# Side chain by side chain: a minibinder for steroid Delta-isomerase

The target is a steroid Delta-isomerase from Gammaproteobacteria, an enzyme that moves a double bond within steroids.

Target sequence: MISAQQIQATMARYVELVDAGDIDGILALYASNATVEDPVGQAPLQGIDAIARFYREGLGAMKVSATQTGPVRATLNGCGAMPFRVDMEWGGQPCSLHVIDVMEFDADGKIRSMKAFWSEVNVTARGAA

The 63-residue starting binder: MTEAELIEAIEALLADDPTPPQRGVAREAGRQLRKAPNPPFRMSILQITLAIVKTLDEAARRQ

The target's site combines strands bearing nonpolar side chains (M88, W90, C95, V123, A125), a helix carrying F54 and E57, and loops presenting Q42, W118 and E120. The binder meets it with helix 2, helix 3 and the loop between them.

All structures and outcomes here are computed rather than measured, so real binding may differ. Each variant changes the binder and is compared with the parent, the best design so far.

## P40S

What does serine do in place of proline early in helix 3?

Result: Predicted binding is about the same, and the parent stays. Serine keeps proline's contact with target Q42 and trades target L45 for a hydrogen bond to the target's D38 backbone. Binder N38 loses its backbone bond to target E57, so gains and losses may cancel.

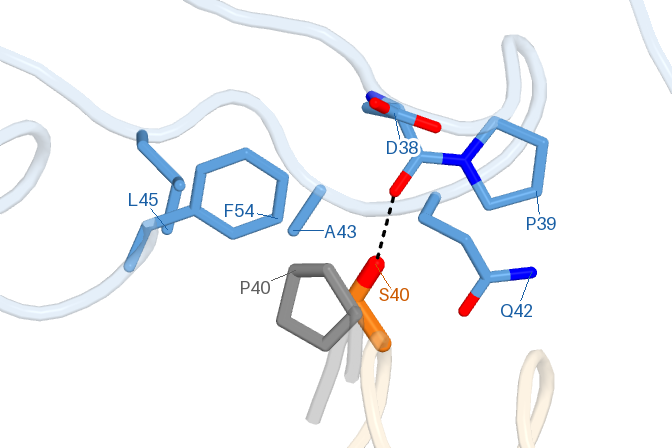
P40S near target D38, Q42 and L45, with the old side chain gray, the new one orange and target residues blue. These views use one predicted model apiece and draw its polar contacts as dashes; a bond that most other predictions lack is treated as absent in the text.

## L50Y

How does tyrosine compare with leucine at position 50 of helix 3?

Result: L50Y is predicted to boost binding and is carried forward. Leucine only grazes target E120, whereas tyrosine rests against it. The longer, polar-tipped ring plausibly suits this charged neighbor better.

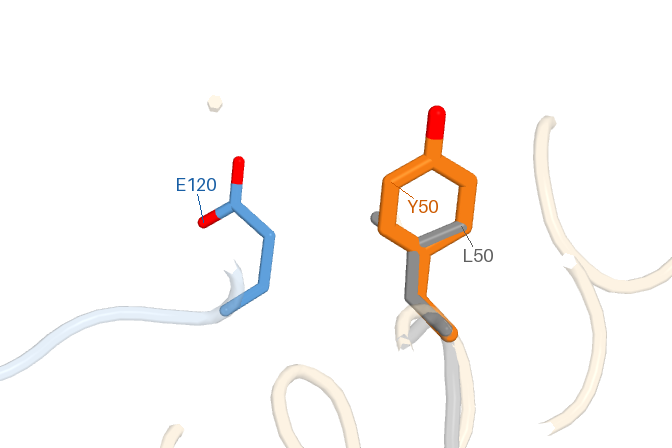
L50Y beside target E120.

## E28V + K35N + P39Y + A59E

What happens when these four positions change together?

Result: The set is predicted to diminish binding sharply and is dropped. In helix 2, V28 keeps target G91 but loses target W90, and N35 gives up lysine's faint contacts. In helix 3, Y39 skims target Q42 as proline does, while E59 settles against target A128. Reduced coverage of W90 may matter, but no change is isolated.

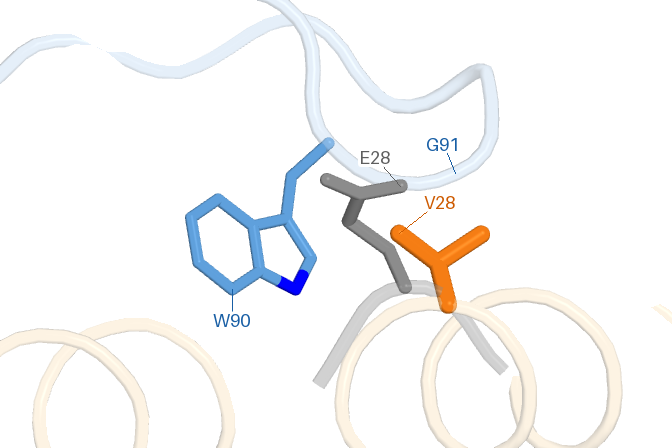
E28V with target W90 and G91.

## F41V

What comes of swapping a helix 3 phenylalanine for the smaller valine?

Result: Modelled binding is essentially unchanged, so F41 remains. Phenylalanine lies against target E57 and G58, and valine against target F54 and E57, apparently an even trade in this parent.

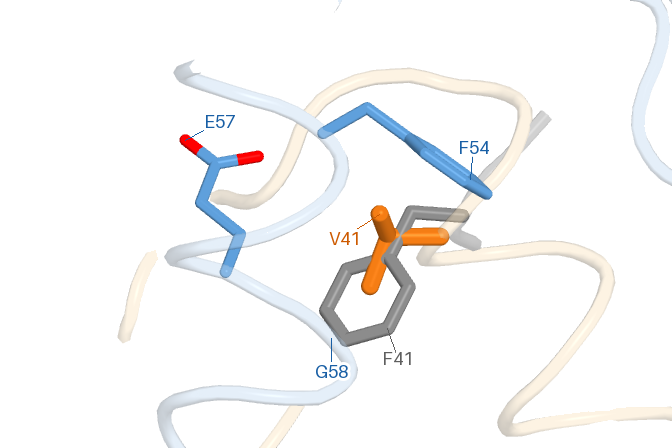
F41V with target F54, E57 and G58.

## I52L

Does it matter where the side chain branches at position 52 of helix 3?

Result: A large boost in binding is predicted, and I52L joins the parent. Leucine keeps isoleucine's contacts with target W90, Q93, C95 and A125 and also reaches V123. Branching farther from the backbone probably fits this mostly nonpolar patch better, and leucine generally favors helices. Target W90 also gains a backbone hydrogen bond from binder V25 while losing its bond to binder T49.

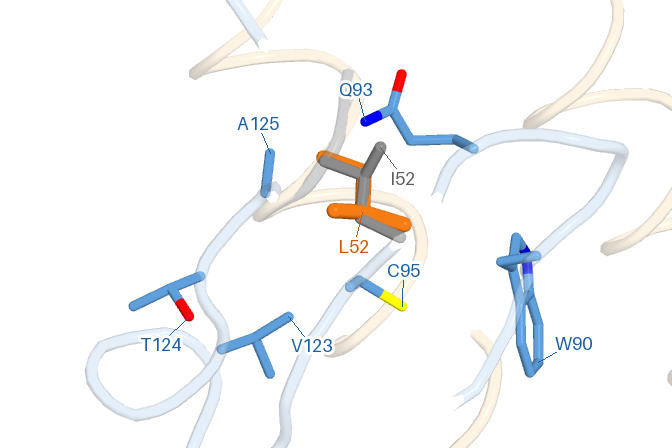
I52L among target W90, Q93, C95, V123 and A125.

## L52H

How does histidine fare on the same patch?

Result: L52H is predicted to diminish binding greatly, so leucine stays. Histidine retains the other partners but loses target V123, and binder V25's bond to target W90 disappears. A flat, polar ring is likely a poor match for these greasy side chains.

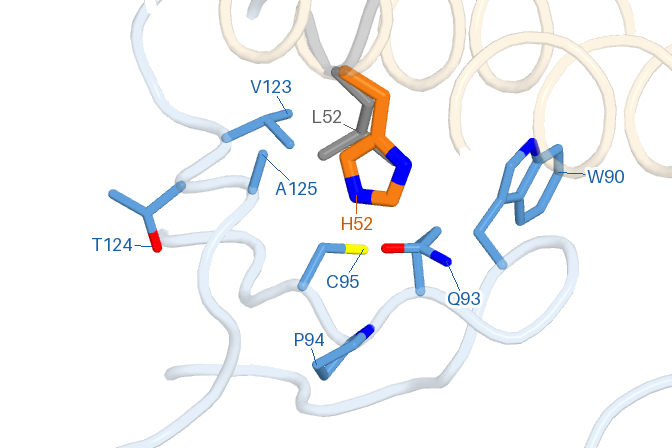
L52H among target W90, Q93, C95, V123 and A125.

## G24Q + A29I + Q32W + P40F

What does added bulk do at three helix 2 positions and one in helix 3?

Result: Predicted binding is strongly diminished, and none is kept. Q24 meets target G91, W32 adds target A61 to glutamine's contacts, and F40 stays on target L45. I29 loses alanine's light touch on target W90, and binder V25 also comes away from that tryptophan. Crowding may displace helix 2, though the blame cannot be assigned to one change.

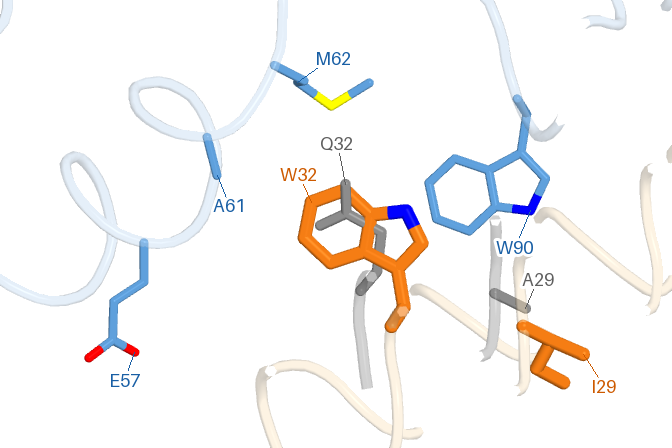
Q32W and A29I with target E57, A61, M62 and W90.

## F41V alongside Y50 and L52

How does valine at 41 behave now that the parent carries L52?

Result: This time F41V is predicted to boost binding, and it is adopted. F41 contacts only target G58 here, while valine meets target F54 and E57. Binder R31 and Q32 also engage target A61, and binder P37 reaches E57. The smaller residue may let its neighbors settle against the target helix, a benefit that seems to depend on the surrounding sequence.

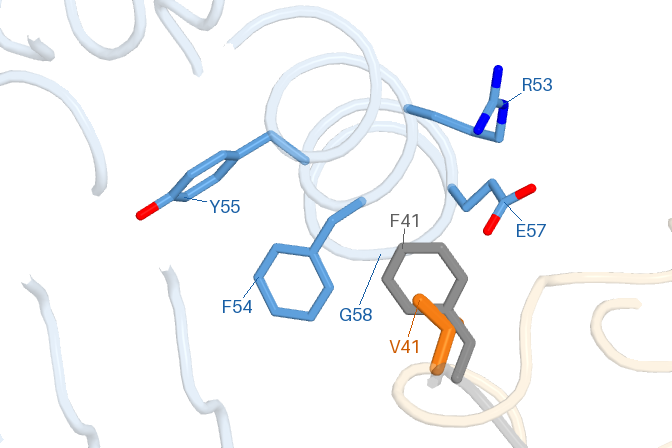
F41V beside target F54, E57 and G58.

## L52Y

What about tyrosine in place of the leucine facing the target's strands?

Result: L52Y is expected to diminish binding severely and is discarded. The binder can no longer be placed reliably, so there are no new contacts to interpret. Tyrosine may be too large for leucine's spot by target W90, C95 and V123.

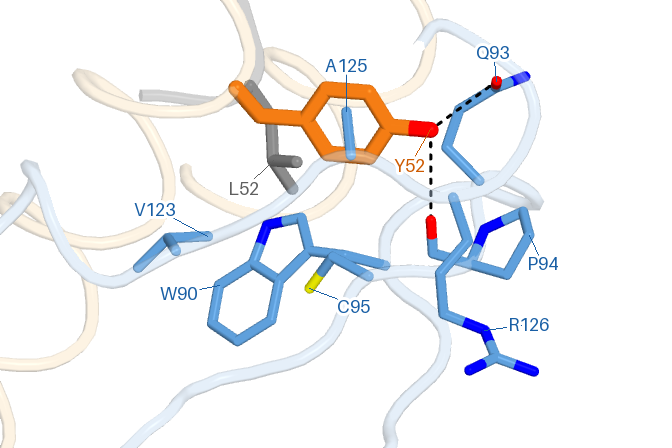
L52Y with target W90, C95, V123 and A125.

## E28I

What follows when a helix 2 glutamate becomes the nonpolar isoleucine?

Result: The prediction is for greatly diminished binding, so E28 stays. Both residues contact target W90 and G91, leaving the drop unexplained locally. Elsewhere, binder V25 loses its bond to W90, and binder R31 and Q32 leave target A61, suggesting that helix 2 sits less well.

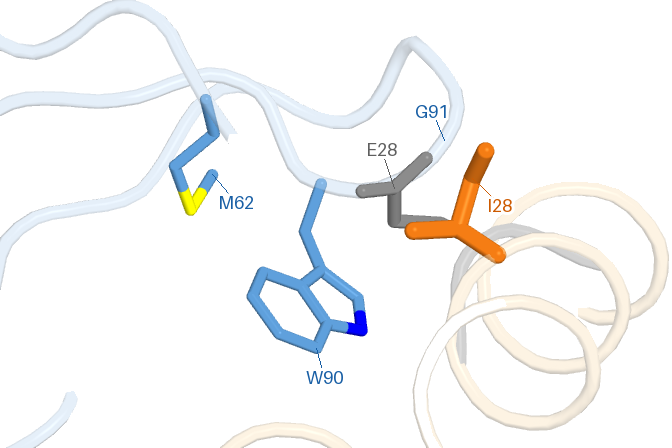
E28I with target M62, W90 and G91.

## Q32Y

How does an aromatic ring compare with glutamine one turn along helix 2?

Result: Q32Y is predicted to diminish binding and is left behind. Tyrosine keeps target A61 and W90 and adds M62, but hydrogen bonds from binder V25 to W90 and binder R31 to A61 vanish. The extra packing may not repay their loss.

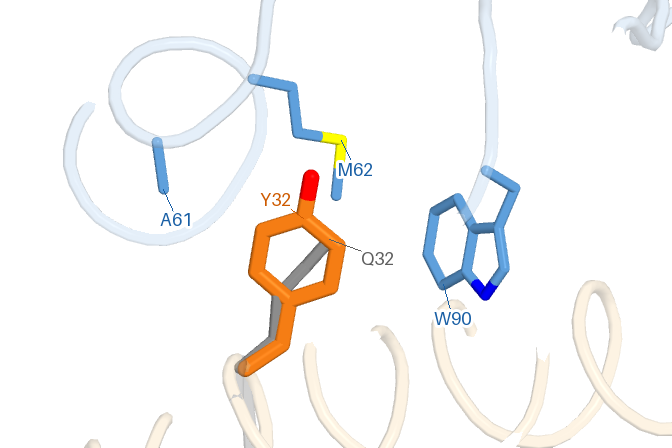
Q32Y with target A61, M62 and W90.

## P37T

What does threonine do in place of proline in the binder's loop?

Result: Computed binding holds level, and the parent is unchanged. Proline simply leans on target E57, while threonine hydrogen-bonds to it through both backbone and side chain. Binder K54 also forms a salt bridge with target E120. Such polar pairings may gain little because they replace bonds to water.

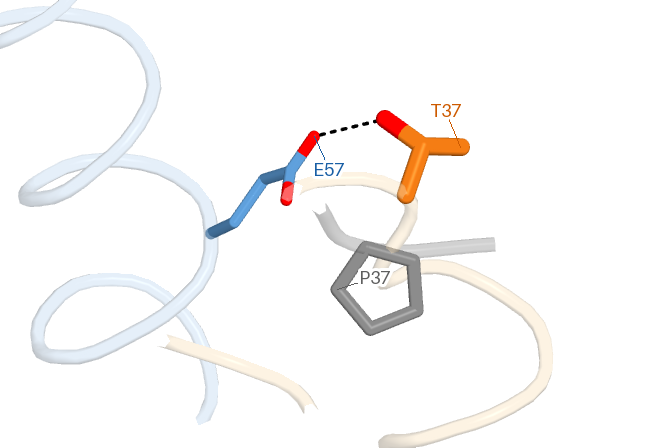
P37T beside target E57.

## A29G + P37T + N38V + P40S

What if P37T and P40S come together with changes at 29 and 38?

Result: The combination is predicted to boost binding, and all four enter the parent. In the loop, V38 keeps asparagine's contact with target R53 and backbone bond to target E57, and adds packing against target L45 and E57. T37 again bonds to E57, S40 sits against target Q42, and G29, like alanine, only brushes target W90. P37T and P40S are each neutral alone in the parents tested, so N38V is a tempting explanation, but A29G or a joint effect is also possible.

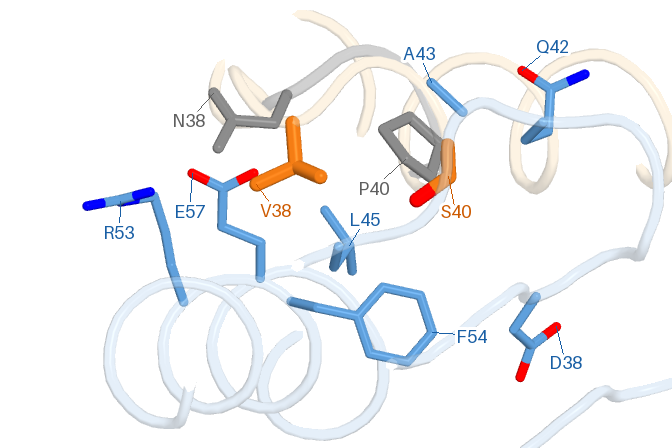
N38V and P40S with target Q42, L45, R53 and E57.

## Q47L

How does leucine compare with glutamine in the middle of helix 3?

Result: Little difference in binding is predicted, and Q47 is retained. Glutamine contacts target S119 and E120 and bonds to the E120 backbone, whereas leucine lies against target W118 and E120. Nonpolar contact may offset the loss of that bond and of binder K54's salt bridge.

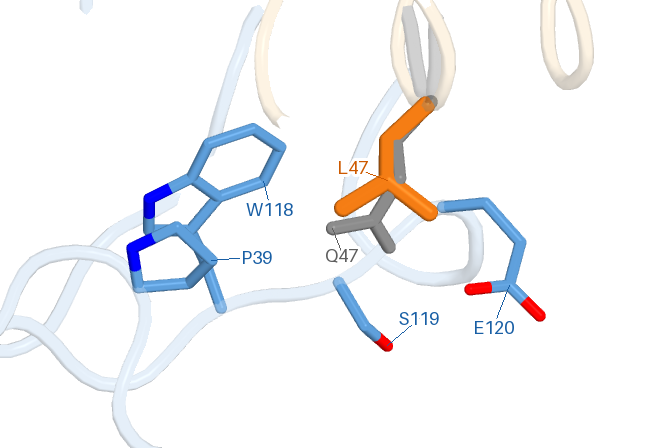
Q47L with target W118, S119 and E120.

## G29V

What happens when this helix 2 glycine gains a branched side chain?

Result: G29V is predicted to diminish binding, so glycine stays. Valine makes no more of target W90 than glycine does, and binder Q32 loses target A61. Bulk here may nudge helix 2, consistent with the earlier set containing A29I.

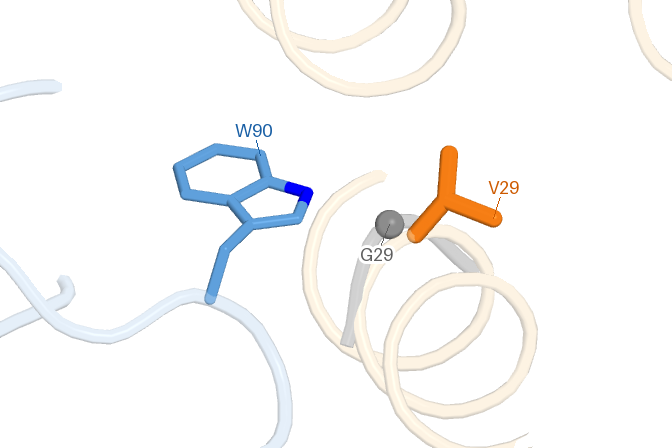
G29V beside target W90.

## L52T

How does the smaller, polar threonine do at position 52?

Result: Diminished binding is expected, and the parent keeps leucine. Threonine holds target Q93 and A125 but loses target W90, C95 and V123. It seems too short and polar to cover the patch.

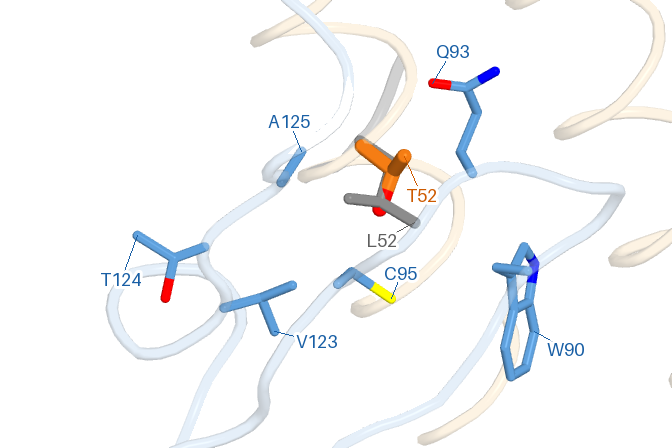
L52T among target W90, Q93, C95, V123 and A125.

## V25T + V41A + M43Y + I48V

What is the joint effect of one change in helix 2 and three in helix 3?

Result: Together they are predicted to diminish binding and are not kept. A41 retains target F54 but loses E57. T25 adds a backbone bond to target W90, Y43 adds target P39, and V48 keeps isoleucine's partners. The shorter residues at 41 and 48 may fill space less well, though neither is tested alone.

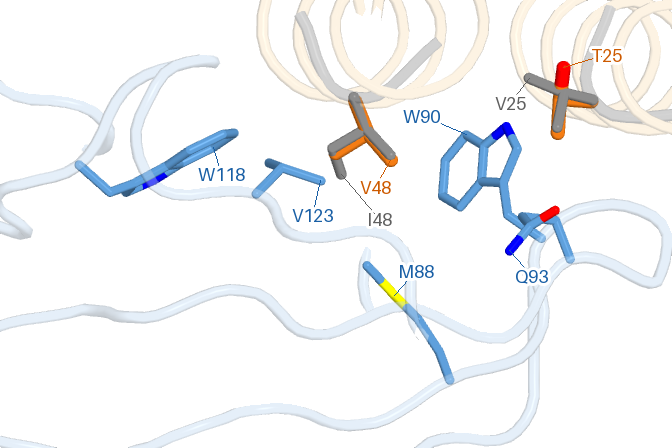
I48V and V25T with target M88, W90, Q93, W118 and V123.

## The final design

The best design carries A29G + P37T + N38V + P40S + F41V + L50Y + I52L. These changes are predicted to boost binding greatly over the start, with a confidently modelled interface.

Final sequence: MTEAELIEAIEALLADDPTPPQRGVAREGGRQLRKATVPSVRMSILQITYALVKTLDEAARRQ

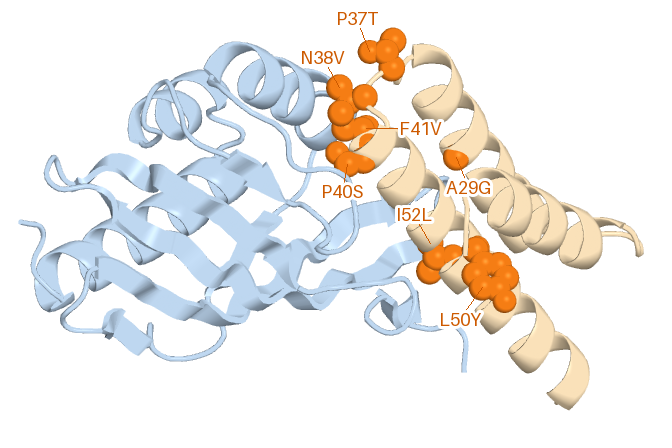
The final complex, with the target pale blue, the binder pale orange and side chains that differ from the start as orange spheres.

## What this target wants from a binder

The predictions favor a nonpolar core on helix 3, with binder I45, I48 and L52 around target W90, and the latter two reaching target V123. Position 52 shows the clearest preference: leucine over isoleucine, threonine, histidine or tyrosine.

Around that core, they favor binder Y50 against target E120 and, with L52 present, a compact valine at 41 against target F54 and E57. Binder T37, V38 and S40 are supported only as a group with G29, while position 47 accepts glutamine or leucine.

On binder helix 2, which also flanks target W90, they favor keeping E28, Q32 and a small residue at 29. Avoid branched nonpolar residues at 28 or 29 and aromatic rings at 32. An added contact or hydrogen bond does not by itself boost predicted binding, so check what the rest of the interface gives up for it.